# Designing a minibinder for Pheromone-binding protein 1

The target is Pheromone-binding protein 1 from Ditrysia.

Target sequence: MANARWRFVSVVYALYLTSAVLGSQDLMAKMTKGFTRVVDDCKTELNVGDHIMQDMYNYWREDYQLINRDMGCMLLCMAKKLDLMDDQTMHHGKTEDFAKSHGADDDVAKKLVSVIHECEQQHTGIADDCMRVLEVAKCFRTKIHELKWAPSMEVIMEEVMTAV

Starting binder sequence: SAEEKKILREAFPYMQKEMLEKFEKIVEAELAKVDGSDEEKEDLRQAALAPLGKPQAKLKARFQNFLKNN

Predicted starting complex, target first:
């Protein structure tokens, strides 16, 4: 009993300590950090305060409600600042290049673009650009979770705490 | 900024919750491989979960140090 308990606990802790973050989760966290490097520029341009960082840090949480129009406006501004837009939608080639610059291979980059495109097609009926972008972002979050590529808050906070 | 640090302090508990959930998934996967009664499996589960206080406290200290230095 005691030896079986100790062996079980030791195995579980060894498995936990050796478990790897999926490469796709790390990629998504790095892309998220890269996407947010223009946050301060957009906060200034849109006159949005630091409260928006709550939406930014919690974006990948499935249970976090993304309801603030300012978040949609911020995401739109940030995509434009990073030169990722073709008119009112994401530019496929520039978005692939952005993903590859953060470590994506060709297949992953193309898949990310296809997910964004699917989400854009589902929300063409929303006239307000900020609200349309917000709904596209919510859709993207859901689809990336379905792929099991979404970074956990553990992964996001580790990226924040490593200051890179 | 001070507001940004407040937001990070509010987000940190979710990091700890997710680490616990990841650990619990490993515990349940390994329990499925064990031949034993429900009572024996529950004893193993509790034995695995009980020491988690130390790594959680270490993570919190690391987070607090990060906030102090940034």
């Amino acid at each position: 009993m005691a030896n079986a308990r100790w062996r079980f606990v030791s195995v579980v802790y060894a498995l936990y300590l050796t478990s790897a973050v999926l490469g796709s989760q790390d990629l998504m966290a790095k892309m998220t950090k890269g996407f947010t490097r223009v946050v301060d520029d957009c906060k200034t341009e849109l006159n949005v305060g630091d409260h928006i960082m709550q939406d930014m840090y919690n974006y990948w949480r499935e249970d976090y409600q993304l309801i603030n129009r300012d978040m949609g406006c911020m995401l739109l501004c940030m995509a434009k600042k990073l030169d990722l837009m073709d008119d009112q939608t994401m530019h496929h080639g520039k978005t692939e290049d952005f993903a590859k610059s953060h470590g994506a291979d060709d297949d992953v980059a193309k898949k990310l673009v296809s997910v964004i495109h699917e989400c854009e097609q589902q929300h063409t009926g929303i006239a307000d650009d900020c609200m349309r972008v917000l709904e596209v972002a919510k859709c993207f979050r859901t689809k990336i979770h379905e792929l099991k590529w979404a970074p956990s808050m553990e992964v996001i906070m580790e990226e924040v705490m490593t200051a890179v | 900024s001070a507001e940004e640090k407040k937001i990070l302090r509010e987000a940190f508990p979710y990091m700890q919750k997710e680490m616990l959930e990841k650990f619990e998934k490993i515990v349940e996967a390994e329990l499925a491989k064990v031949d034993g009664s429900d009572e024996e499996k529950e004893d193993l589960r509790q034995a695995a979960l009980a020491p988690l206080g130390k790594p959680q406290a270490k993570l919190k200290a690391r987070f607090q140090n990060f906030l102090k230095n940034n």

Every structure and binding effect described here is computed rather than measured.

## Around target M157 and E154

L8P changes a leucine in binder helix 1 that rests against target Y57, M157 and V160. Is binding preserved in this mutant?

Prediction: No, it's reduced, and the starting design remains the parent sequence. No reliable pose emerges, probably because proline disrupts the helix and removes a hydrophobic anchor.

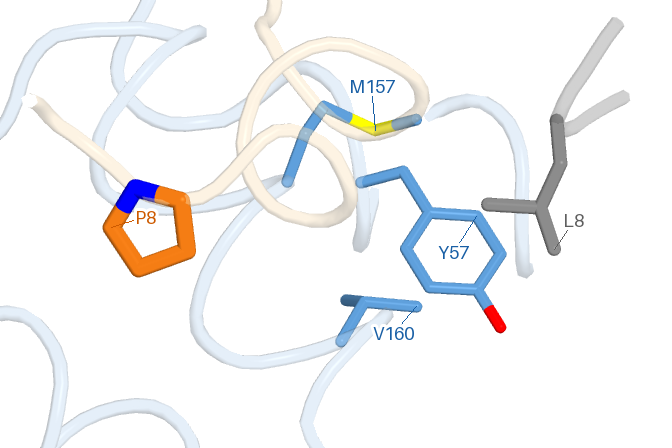
L8P laid onto the earlier design's pose near target Y57, M157 and V160, with the old side chain gray, the new one orange and target residues blue. Only one of the repeated predictions is pictured each time, with dashes for its possible hydrogen bonds; only those that persist from model to model count as bonds in the text.

P55H replaces a helix 2 proline with no stable target contact. Would you keep this mutant or drop it?

Prediction: Keep it; binding improves, and it becomes the parent sequence. H55 only grazes target E154, and binder L52 loses target Y13. Contacts explain little, but removing proline may steady the helix.

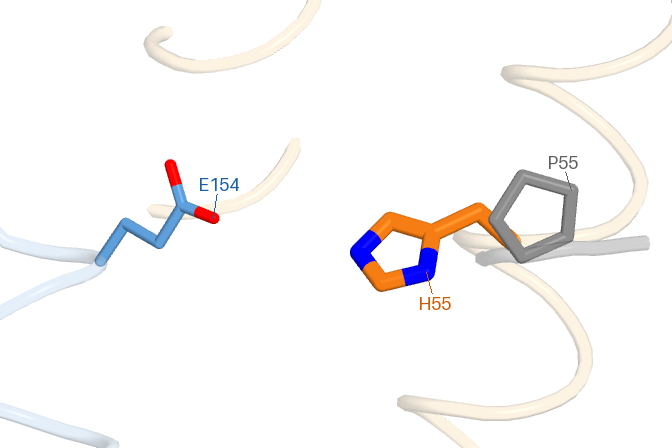
P55H beside target E154.

M19H alters a helix 1 methionine lying against target E154. Does this mutant bind less well than the parent sequence?

Prediction: Yes, far less well. The complex has no dependable pose. A rigid, polar ring may not fit where flexible methionine does.

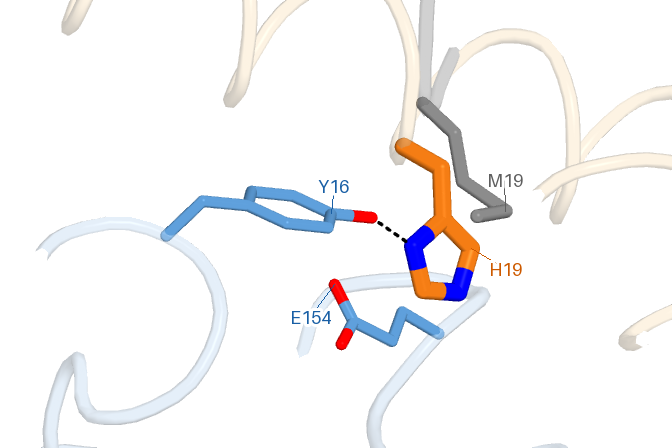
M19H with target Y16 and E154.

## The target's N-terminal and C-terminal helices

In helix 1, E30 lies against target F8, V12 and L15. Is binding impaired by E30M?

Prediction: No, it's preserved, and the parent sequence stands. Methionine touches the same three residues, so the charge seems dispensable.

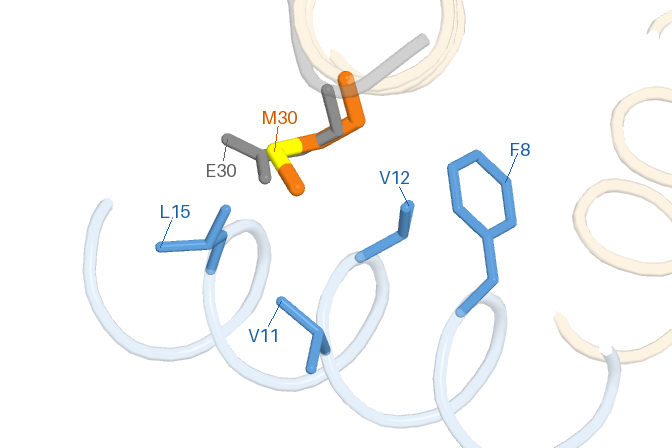
E30M with target F8, V12 and L15.

R62, in helix 2, forms a salt bridge with target E158. Should we expect R62Y to boost binding?

Prediction: No, expect a decline. Tyrosine leans on target M161 instead, which apparently cannot repay the lost charge pair.

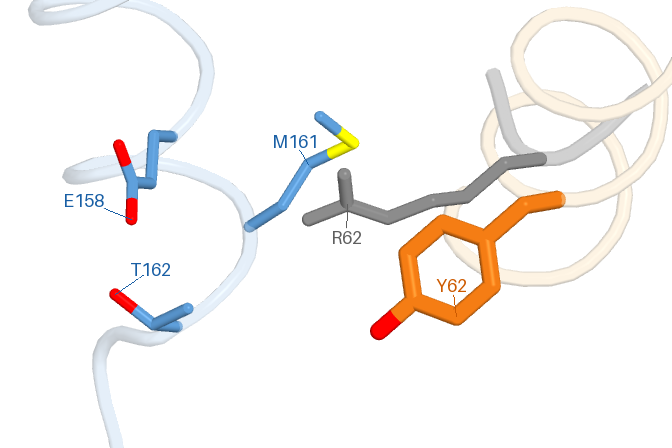
R62Y with target E158 and M161.

The next mutant pairs M19H, at the contact with target E154, with F63I, which changes a helix 2 ring resting on target M157 and M161. Does the pair leave binding intact?

Prediction: No, it impairs binding severely, leaving no trustworthy pose. M19H alone does likewise, so the effect of F63I is unknown.

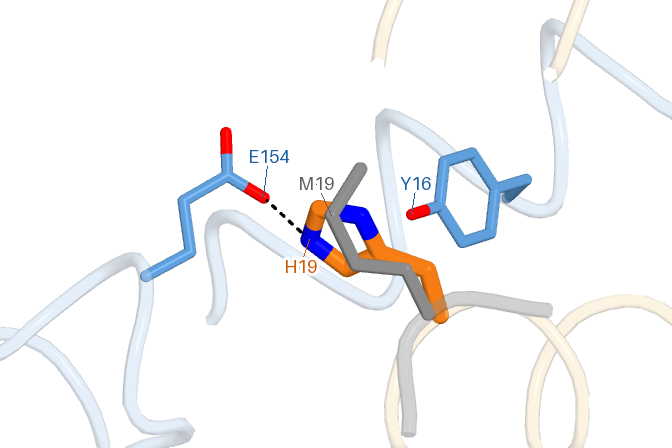
M19H in the double mutant, with target Y16 and E154.

D43E lengthens a helix 2 acid paired with target R5. Is binding preserved?

Prediction: Yes, essentially preserved, and the parent sequence stays. Glutamate keeps the salt bridge, suggesting that either length can reach R5.

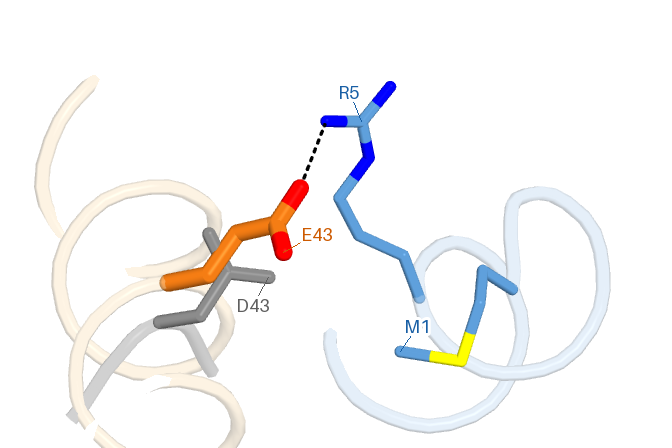
D43E with target M1 and R5.

E30G removes the side chain that meets target F8, V12 and L15. Would you keep it or drop it?

Prediction: Either way; binding hardly shifts, and E30 stays. Glycine scarcely reaches F8, while binder P51 and L52 gain contacts with target V9 and Y16, respectively. These may compensate, or E30 may simply contribute little.

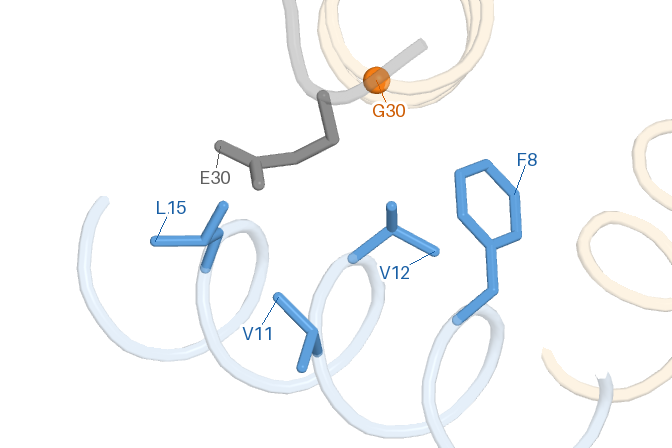
E30G with target F8, V12 and L15.

P51M replaces a helix 2 proline that only brushes target V9. Does this mutant bind less well than the parent sequence?

Prediction: No, it binds better and becomes the parent sequence. M51 settles against target V9 and Y13, and binder H55 now touches and hydrogen-bonds to Y13. Longer reach and a more regular helix may both help.

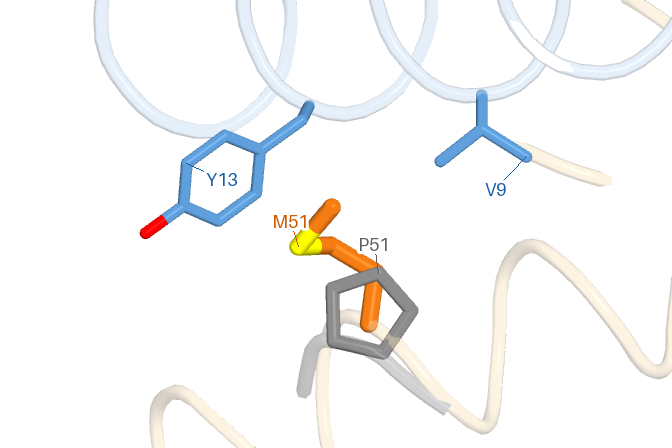
P51M with target V9 and Y13.

In helix 2, L59 skims target M161 and R62 pairs with target E158. Is binding impaired by L59M together with R62N?

Prediction: Yes, impaired. M59 makes no lasting contact, and N62 just grazes M161. As with R62Y, the lost salt bridge is a likely cause, though L59M may contribute.

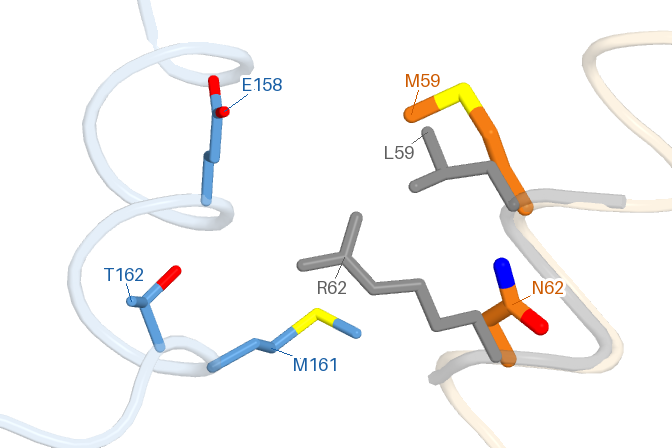
R62N and L59M with target E158 and M161.

## Binder helix 1 near target M153

Y14 rests on target R61 and M153. Should we expect Y14Q to boost binding?

Prediction: No, expect a decline. Glutamine keeps R61 but loses M153, and binder E18 loses target S152. Reduced packing in this corner may be responsible.

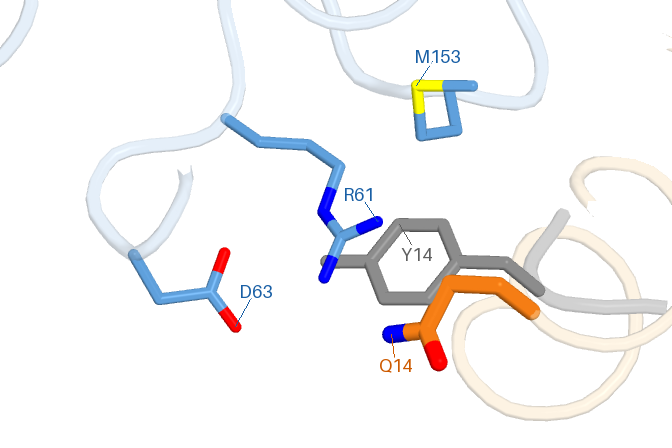
Y14Q with target R61 and M153.

A11 makes only faint contact with target N58 and M153. Does A11M leave binding intact?

Prediction: Yes, and it improves it, giving a new parent sequence. M11 lies against target Y57 and N58, plausibly filling space that alanine leaves empty. Binder E4 also gains packing against Y57, and binder H55 a hydrogen bond to target E154.

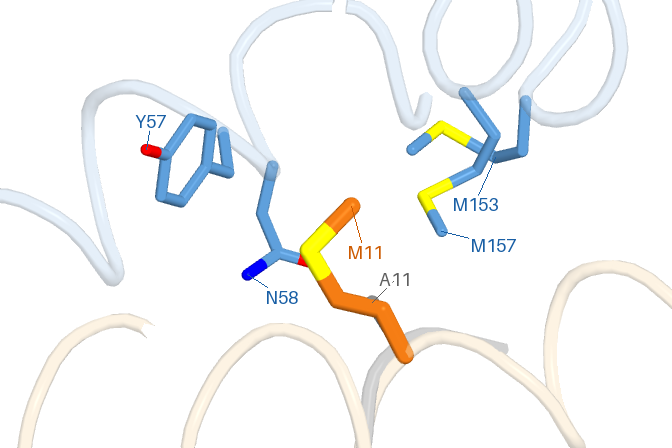
A11M with target Y57, N58 and M153.

M15 nestles against target M153, E154 and M157. Is binding preserved in the M15K mutant?

Prediction: No, it's greatly reduced. Lysine keeps the same neighbours, while contacts elsewhere come and go, with the bond from binder H55 to E154 among the losses. Burying a charge between methionines is probably costly, even with an acid nearby.

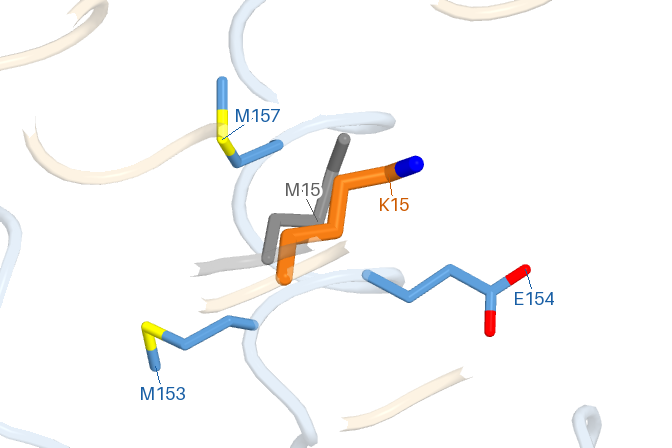
M15K with target M153, E154 and M157.

Y14 now touches target R61, while E18 touches target S152 and M153 and hydrogen-bonds to the M153 backbone. Would you keep or drop a mutant with Y14N and E18Q?

Prediction: Drop it; binding suffers. Both new residues touch M153, as does binder M11, but the R61 and S152 contacts and the backbone bond disappear. Binder E4 also loses its hydrogen bond to target Y57. These losses may matter, but neither mutation can be singled out.

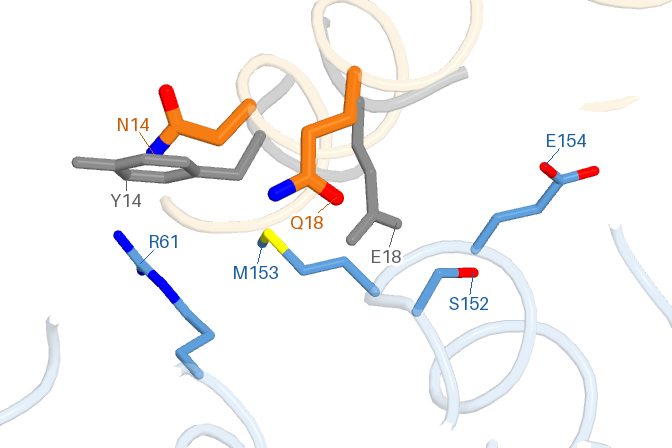
Y14N and E18Q with target R61, S152 and M153.

## The patch from target F8 to L15

V34L enlarges a binder loop residue touching target F8. Does this mutant bind less well than the parent sequence?

Prediction: No, about as well, and V34 stays. Leucine still meets F8, so the extra carbon seems to add little. Binder H55 loses its bond to target E154 without evident cost.

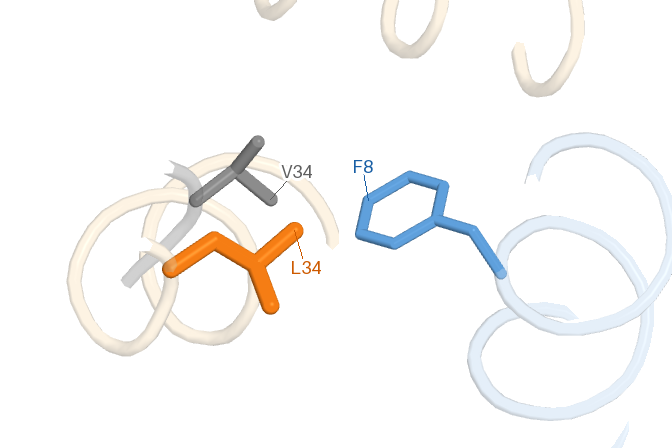
V34L beside target F8.

L31, late in helix 1, also rests on target F8. Is binding impaired by L31R?

Prediction: No, it's preserved, and the parent sequence holds. Arginine keeps the contact, perhaps using its hydrocarbon stem while its charge stays in water.

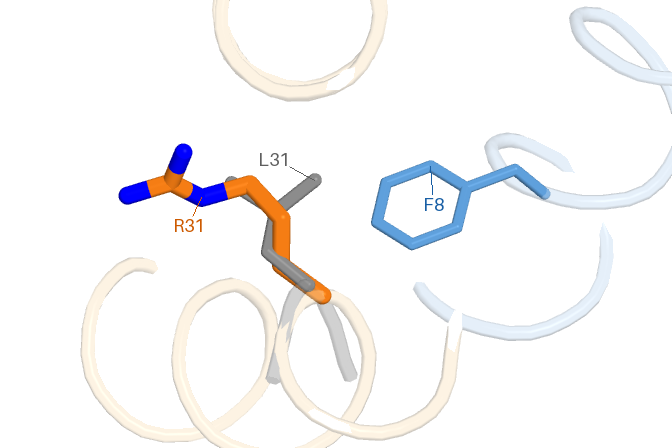
L31R beside target F8.

M51, in helix 2, covers target V9 and Y13. Should we expect M51H to boost binding?

Prediction: No, expect no real change, so M51 stays. Histidine covers both residues too, suggesting that methionine's particular chemistry is unnecessary. Binder E18 gains a hydrogen bond to the target E154 backbone as binder H55 loses its bond to that residue.

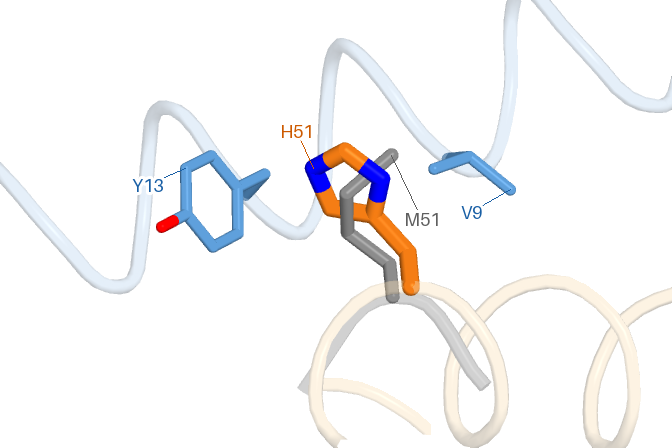
M51H with target V9 and Y13.

E30A shortens the side chain lying on target F8, V12 and L15. Does it leave binding intact?

Prediction: Yes, essentially untouched, and E30 again stays. Alanine reaches only F8, and binder M11 picks up target M157. With methionine and glycine also tolerated, position 30 appears to matter little.

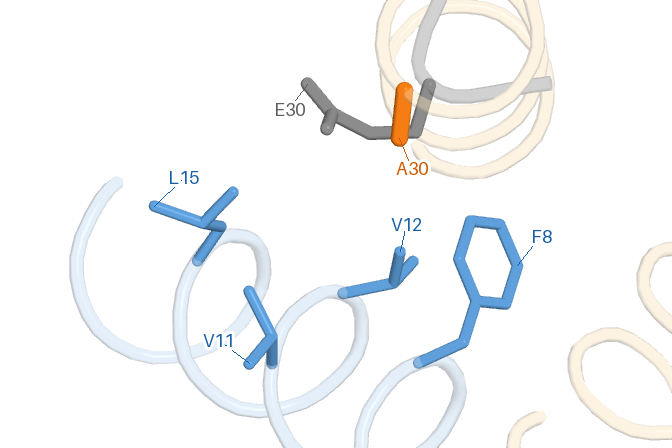
E30A with target F8, V12 and L15.

## The N-terminal half of binder helix 1

E4 touches target M53 and Y57 and hydrogen-bonds to Y57, while Y14 touches target R61. Is binding preserved with E4K and Y14T together?

Prediction: Preserved and improved, so both are carried forward. K4 leaves Y57 and lies against target D50 and M53, close to the like charge of target K43. T14 trades R61 for target M153. Binder I7 gains Y57 and binder M11 gains M153, while binder E18 loses target S152. Lysine may suit the acidic D50, and threonine may let the helix settle, but their contributions cannot be separated.

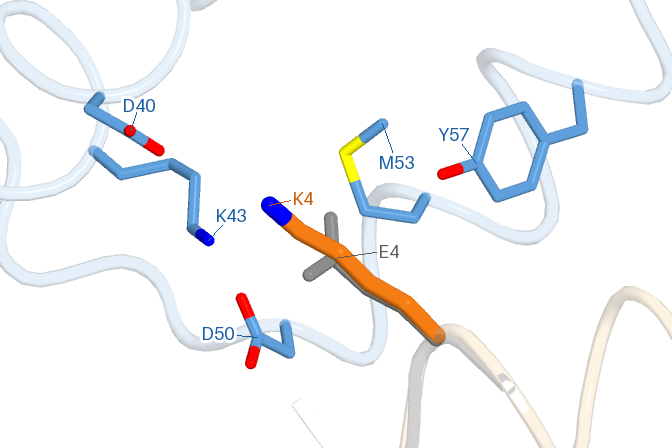
E4K in the double mutant, with target K43, D50, M53 and Y57.

## The whole interface

This last mutant is the best design overall. It carries E4K, A11M, Y14T, P51M and P55H, has a confidently modelled interface, and is predicted to bind far better than the starting design.

Final binder sequence: SAEKKKILREMFPTMQKEMLEKFEKIVEAELAKVDGSDEEKEDLRQAALAMLGKHQAKLKARFQNFLKNN

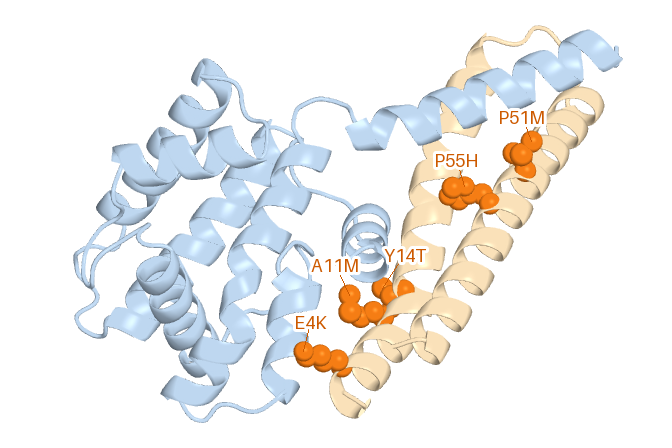
The final complex, with the target pale blue, the binder pale orange and side chains that differ from the start as orange spheres.

What does this target want from a binder? The predictions favor hydrophobic side chains on an unbroken helix 1: L8 and M11 against target Y57, M15 against target M153 and M157, and M19 beside target E154. Binder F23, I26, F63 and F66 add nonpolar packing, though none is tested alone.

On helix 2, they favor methionine or histidine at 51 over target V9 and Y13, histidine at 55, and arginine at 62 to pair with target E158. Either acid at 43 serves target R5. Binder positions 30, 31 and 34, around target F8, tolerate every substitution tried. Position 14 is less clear, since threonine is favored only in company with K4.

The predictions argue against proline at 8, 51 or 55, lysine at 15, histidine at 19, glutamine at 14, the Y14N and E18Q pair, and giving up the salt bridge at 62.